Designing a minibinder for a thioredoxin domain-containing protein

The target is a thioredoxin domain-containing protein from Comamonadaceae, and the sequence shown may be just one domain of it.

Target sequence: MANASAIEPTVRVVCLCASWCGVCRDFVSQYQETMRATPSVVFDWYDIEDDVERLGDVDVESFPCILIGVQGEPVFFGPITPNRGSLELLIQRAPNMTPLPQSQVDRDRLETILRIK

The binder, a 72-residue minibinder, starts as: GRRRRRIRSFLFTFEFRGNTYLGAAYYYYDDDDDYYLYYENLNILDVDEADEELIEAAKEKAKEKAEEIKKR

The site on the target takes in a strand (V75 to P79), a helical face (S86, L89, L90, R93, N96) and neighbouring loops. These loops include the acidic D57, D59 and E61, as well as I80, T81 and much of the stretch from M97 to D106. All structures and outcomes here are computed, and none has been measured in the laboratory.

Each round makes one or more swaps in the binder and is compared with the best design so far.

1. Problem: A24M in the second strand, Y38W in the third and D46W in a loop are made together. How does the result compare with the starting design? Solution: It is predicted to bind worse. Beforehand, A24 grazes the target's F76, Y38 rests on its P101 and D46 lies against its L89. The variant cannot be placed on the target with confidence, so its contacts are unknown. All three side chains grow, which makes crowding plausible, but no single swap can be blamed. The starting design stays.

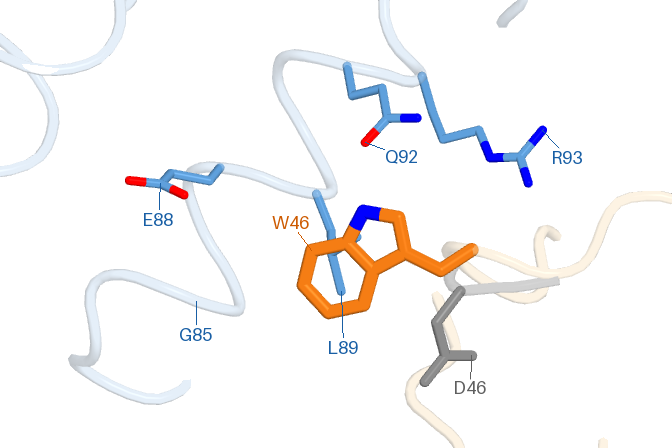
D46W, with the variant laid onto the earlier design's pose near target residues E88, L89, Q92 and R93; the old side chain is gray, the new one orange and the target's residues blue. Only one of the repeated predictions is pictured each time, with dashes for its possible hydrogen bonds; the discussion ignores those that don't recur across predictions.

2. Problem: What does I7V, in the binder's first strand, do? Solution: Predicted affinity is higher. I7 touches the target's L100 and P101, while V7 keeps only P101. Valine is one carbon smaller and retains the branching next to the backbone that suits a strand, so it may fit more comfortably, although the contacts alone do not explain the gain. I7V is carried forward.

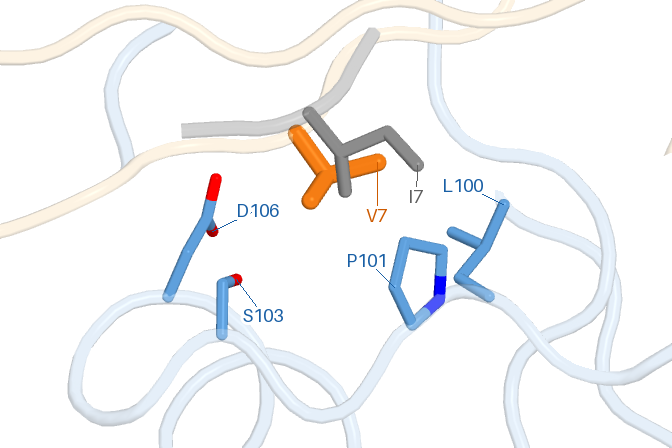
I7V beside the target's L100, P101, S103 and D106.

3. Problem: L45I exchanges a loop leucine for its isomer. What follows? Solution: The variant is expected to be a much weaker binder. L45 nestles against L90 and R93 on the target's helix, and with isoleucine no reliable pose emerges. The two side chains are equal in size and similarly hydrophobic, but isoleucine branches closer to the backbone, so shape probably matters here. L45 is kept.

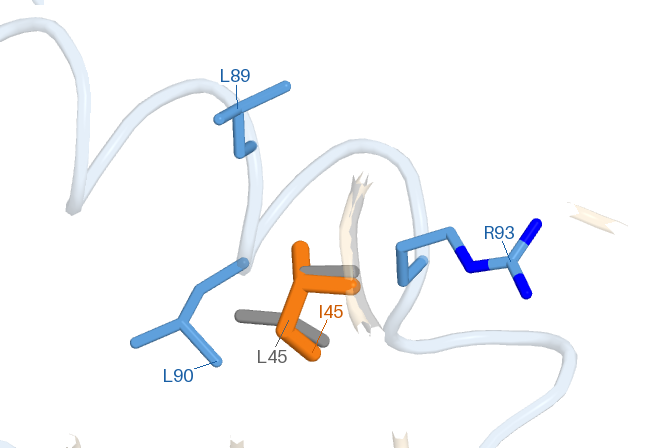
L45I with the target's L89, L90 and R93.

4. Problem: How does F10R, in the first strand, fare? Solution: It is predicted to be harmful. F10 only brushes the target's F76, and the arginine variant has no dependable placement. So slight a contact hardly accounts for the loss. The phenylalanine may instead support the binder's own fold, which a charged side chain would do poorly. The swap is dropped.

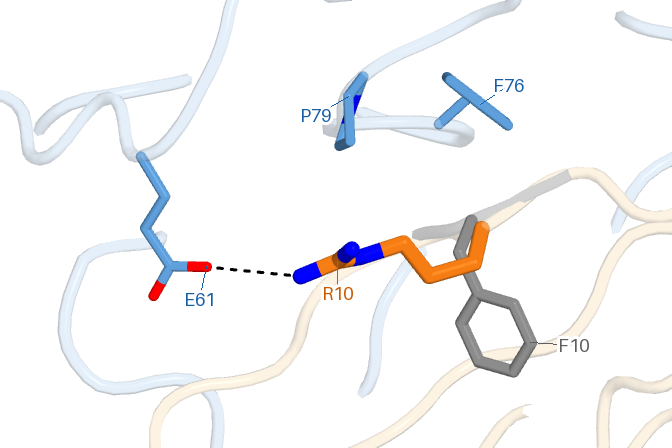
F10R near the target's E61, F76 and P79.

5. Problem: What happens with L45V in the loop? Solution: The design is predicted to bind more weakly. Leucine reaches the target's L90 and R93, whereas the valine variant's position on the target is uncertain. Valine is shorter and, like isoleucine, branches early, so it may fail to fill the space that leucine occupies. The best design so far is unchanged.

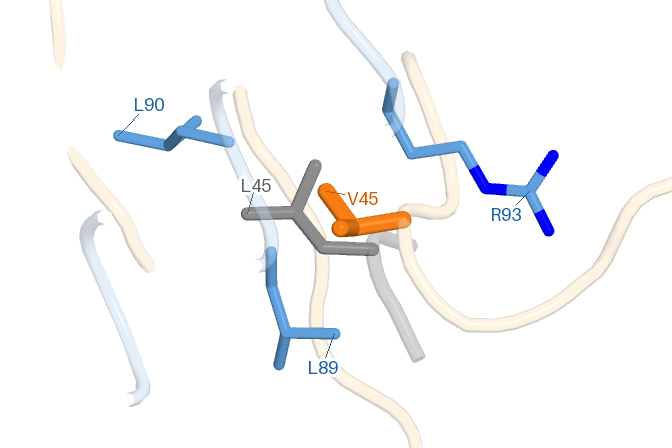
L45V with the target's L89, L90 and R93.

6. Problem: V7L puts leucine into the first strand. What is the effect? Solution: Predicted affinity is far lower. V7 sits against the target's P101, and the leucine variant yields no trustworthy complex. Taken with round 2, this suggests that position 7 prefers a compact side chain: isoleucine and leucine are both larger than valine, and both do worse. V7 stays.

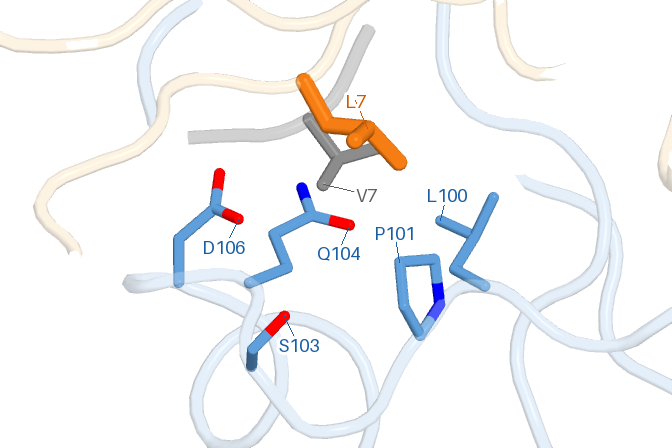
V7L among the target's L100, P101, S103, Q104 and D106.

7. Problem: Y29W in the second strand, Y38I in the third and L45F in the loop arrive together. How does this design do? Solution: It is predicted to bind far worse. Before the swaps, Y29 lightly touches the target's D59 and E61, Y38 meets P101, and L45 meets L90 and R93. Afterwards the binder cannot be positioned reliably. Three parts of the interface change at once, so this round cannot apportion the loss. None of the swaps is kept.

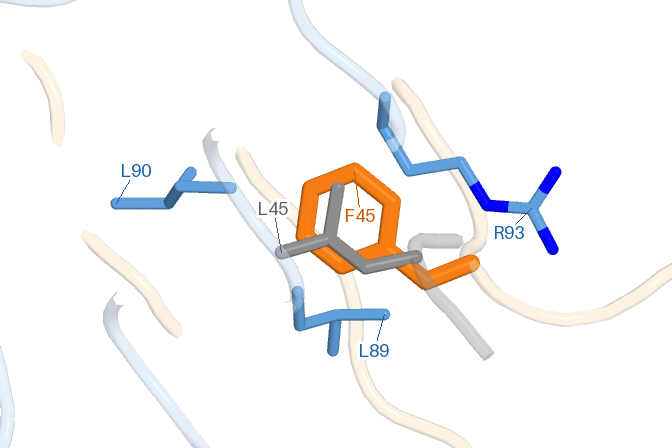
L45F with the target's L89, L90 and R93.

8. Problem: What does L45F do by itself? Solution: This variant is expected to be a weaker binder. Leucine's fit against the target's L90 and R93 again gives way to an uncertain pose. Phenylalanine is hydrophobic, but its broad, rigid ring may not suit this spot on the helix. The loss is smaller than in round 7, which hints that one or both of the other swaps there add harm. Leucine remains.

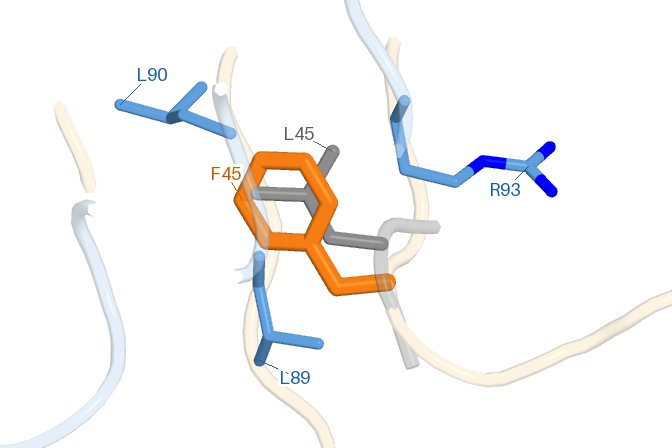
L45F, with the variant laid onto the earlier design's pose beside the target's L89, L90 and R93.

9. Problem: L11S places a small polar residue in the first strand. Does it help or harm? Solution: The swap is predicted to be harmful. L11 lies in a hydrophobic patch formed by the target's F76, I80 and L90. S11 still touches I80, makes a backbone hydrogen bond with P79, and hydrogen-bonds to T81, including its backbone. Elsewhere, the binder's F10 gains contact with P79 and its Y27 bonds to E61, while its Y38 and N41 lose P101 and T98. The new polar contacts apparently do not repay the lost packing, perhaps because they largely replace bonds to water. L11 is retained.

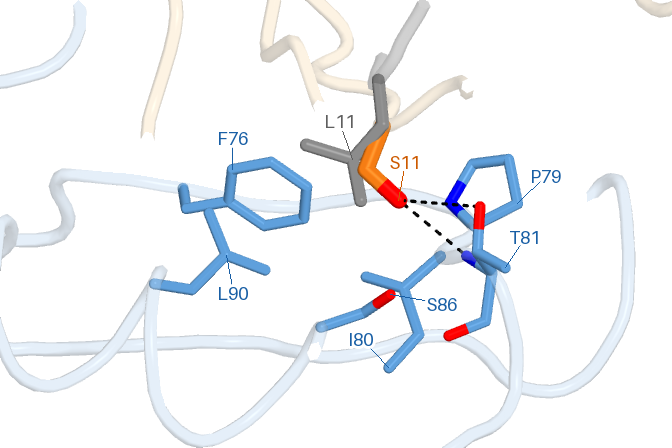
L11S with the target's F76, P79, I80, T81, S86 and L90.

10. Problem: What comes of Y28L, in the second strand? Solution: The design is predicted to bind much more tightly. Y28 has no consistent contact with the target, whereas L28 reaches its V105. A leucine against a valine is a good hydrophobic match, and removing the large ring may also let the neighbouring target loop settle differently. The binder's V7 and Y38 both lose contact with P101, however, so the contacts only partly explain a gain this large. Y28L joins I7V in the best design so far.

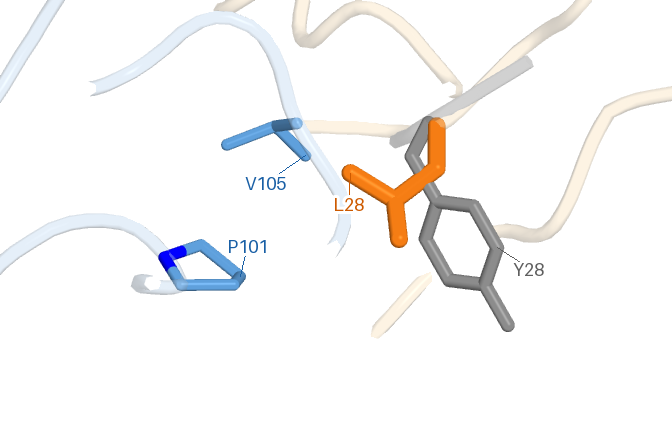
Y28L near the target's P101 and V105.

11. Problem: Y26L and Y29R in the second strand are combined with A66L in the binder's helix. What is the outcome? Solution: Predicted affinity is much higher. L26 lies against the target's L100 and P101, as Y26 does before it. R29 gives up the tyrosine's hydrogen bond to D59 and has no lasting target contact, and position 66 has none before or after. In the first strand, R6 shifts its packing from D59 to E61, V7 gains Q104 and R8 gains G78. Leucine may suit the nonpolar L100 and P101 better, arginine may complement the acidic loop from a distance, and L66 may steady the fold, but no swap can be credited alone. All three are carried forward.

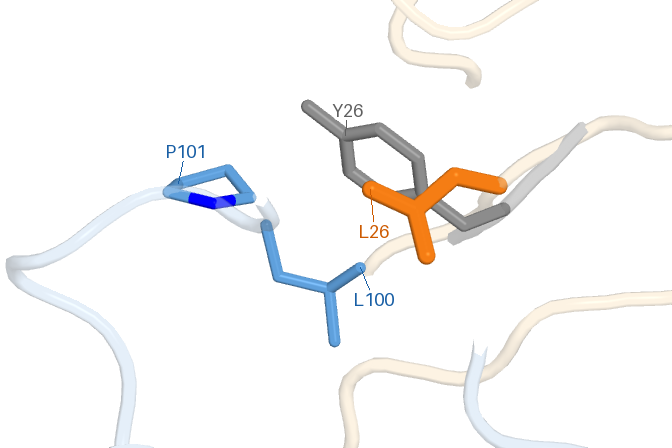
Y26L against the target's L100 and P101.

12. Problem: How does the design respond to L26E and L28F in the second strand, plus I44M in the loop? Solution: It is expected to be a far weaker binder. E26 keeps the target's L100 but loses P101. L28 by now only skims Q104, and F28 makes no regular contact, while position 44 grazes R93 either way. The binder's R5 gains a backbone hydrogen bond with V105, and V7 gains one to Q104 along with contact with P101. However, R4 and R8 lose salt bridges to D57 and E61 respectively, and R6 no longer rests on E61. A charge beside a nonpolar patch and a looser hold on the acidic loop are plausible causes, though the swaps are not separated. All are discarded.

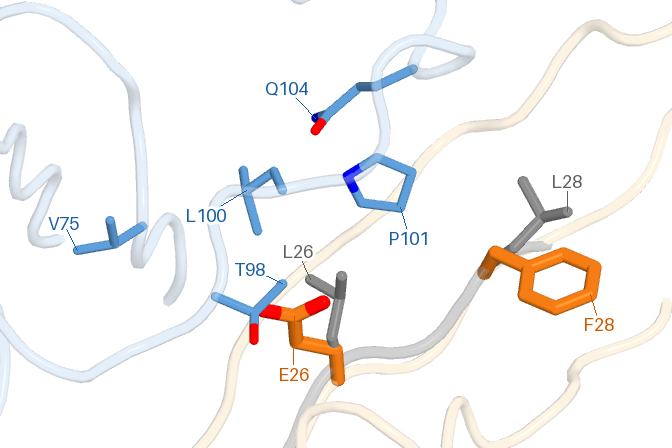
L26E and L28F near the target's V75, T98, L100, P101 and Q104.

13. Problem: N19K and L26Y in the second strand come with L54M in the helix. What results? Solution: The variant is predicted to bind much worse. Positions 19 and 54 have no stable target contact before or after, and Y26 touches the target's L100 and P101 just as L26 does. The losses appear elsewhere: R4's salt bridge to D57, R6's contact with E61 and R8's with G78. The last two appear in round 11 as tyrosine gives way to leucine, which hints that position 26 influences how the first strand sits. Both rounds include other swaps, so this remains an inference. The round 11 design stays.

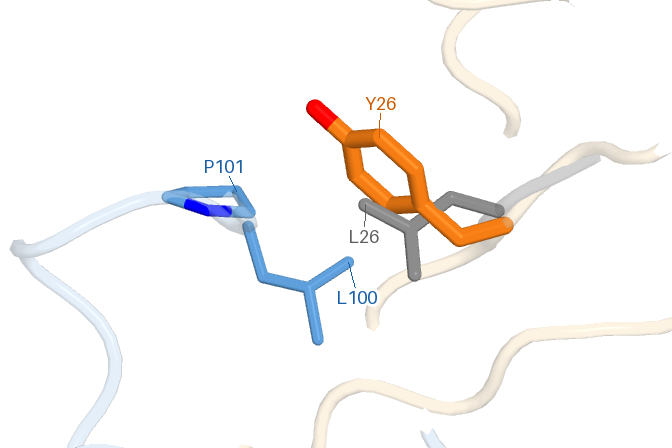
L26Y against the target's L100 and P101.

14. Problem: What is the effect of R8L, in the first strand? Solution: Predicted affinity is much lower. R8 forms salt bridges with the target's D59 and E61, hydrogen-bonds to the backbone of D59, and lies along E61, F77 and G78. With leucine, no convincing pose is found. Leucine might imitate the nonpolar stem of arginine, but it has neither the charge nor the side-chain hydrogen-bond donors, which probably explains the loss. R8 is kept.

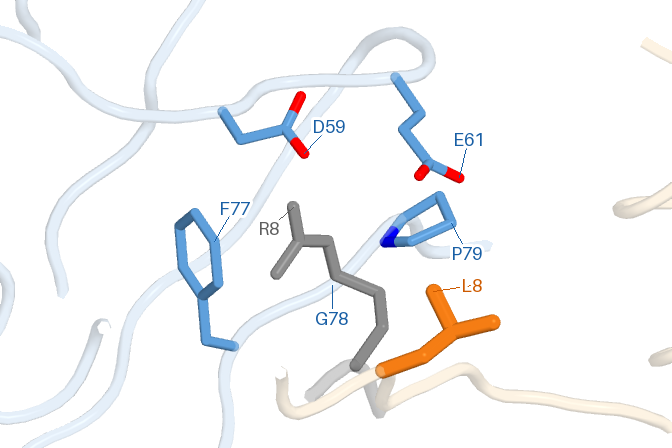
R8L with the target's D59, E61, F77, G78 and P79.

15. Problem: N43W brings a large aromatic residue into the loop. How does it do? Solution: The design is predicted to bind more weakly. N43 touches the target's M97, and W43 touches both N96 and M97. The binder's R6 also gains a salt bridge with E61, while its A24 loses F76. These contacts do not clearly explain the decline; the ring may nudge the binder out of place, or the loop may favor asparagine's backbone shape. The swap is not adopted.

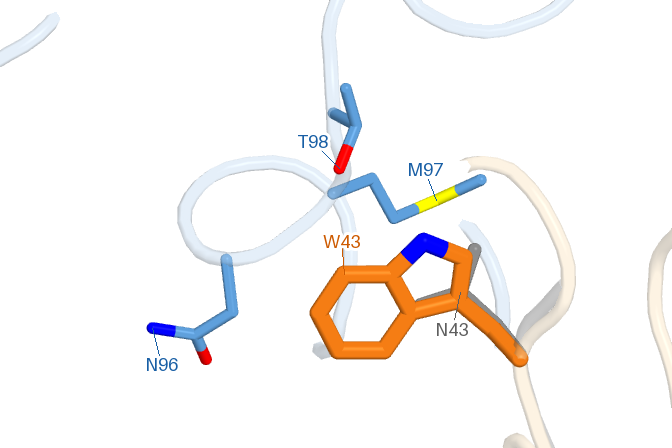
N43W beside the target's N96, M97 and T98.

16. Problem: L45E makes this loop position acidic. What happens? Solution: The swap is predicted to be very harmful. In the best design so far, L45 fits against the target's L89, L90 and R93, and its backbone hydrogen-bonds to R93. The glutamate variant has no credible placement. Although glutamate could in principle pair with R93, it would put a charge beside two leucines. Together with the other swaps at this position, this suggests a need for both leucine's nonpolar character and its shape. L45 stays.

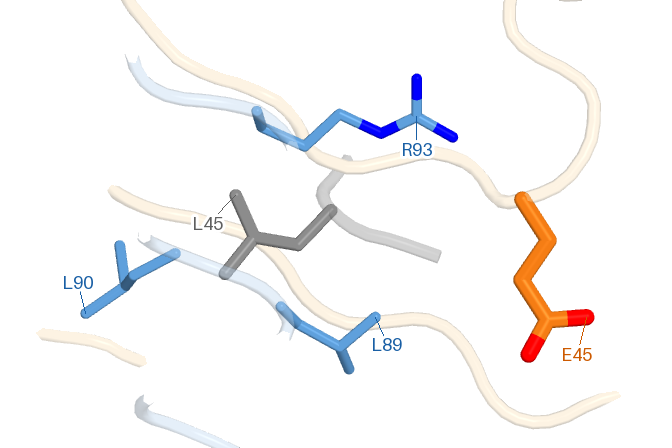
L45E, with the variant laid onto the earlier design's pose beside the target's L89, L90 and R93.

The best design overall is the one from round 11, carrying I7V, Y26L, Y28L, Y29R and A66L. It is predicted to bind far better than the starting design, and its interface is modelled with confidence.

Final sequence: GRRRRRVRSFLFTFEFRGNTYLGAALYLRDDDDDYYLYYENLNILDVDEADEELIEAAKEKAKEKLEEIKKR

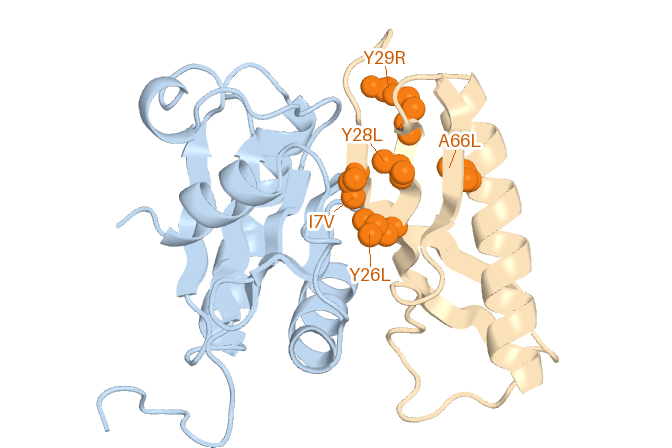
The whole final complex, with the target pale blue, the binder pale orange and the side chains that differ from the start as orange spheres.

What does this target want from a binder? The predictions favor a first strand that pairs with the target's F77 through the backbone of S9, with positive charge facing the acidic loop. Arginine at binder position 8, bridging D59 and E61, appears especially important, and R4 and R6 add untested salt bridges to D57 and D59. Leucine is favored at position 11, against the target's F76, I80 and L90, and at position 45, against L89, L90 and R93. The binder's V47 backbone and D48 also engage R93, though neither is varied.

Toward the target's L100 to V105 stretch, the predictions favor modest aliphatic side chains: valine at binder position 7, leucine at 28 and, less certainly, leucine at 26. R29 and L66 belong to the best design, but their separate worth is unknown. The predictions argue against removing the charge at position 8, enlarging 7, and putting arginine at 10, serine at 11, tryptophan at 43 or any of the tested replacements at 45. Extra contacts alone do not ensure higher predicted affinity here; the fit of each side chain seems to matter more.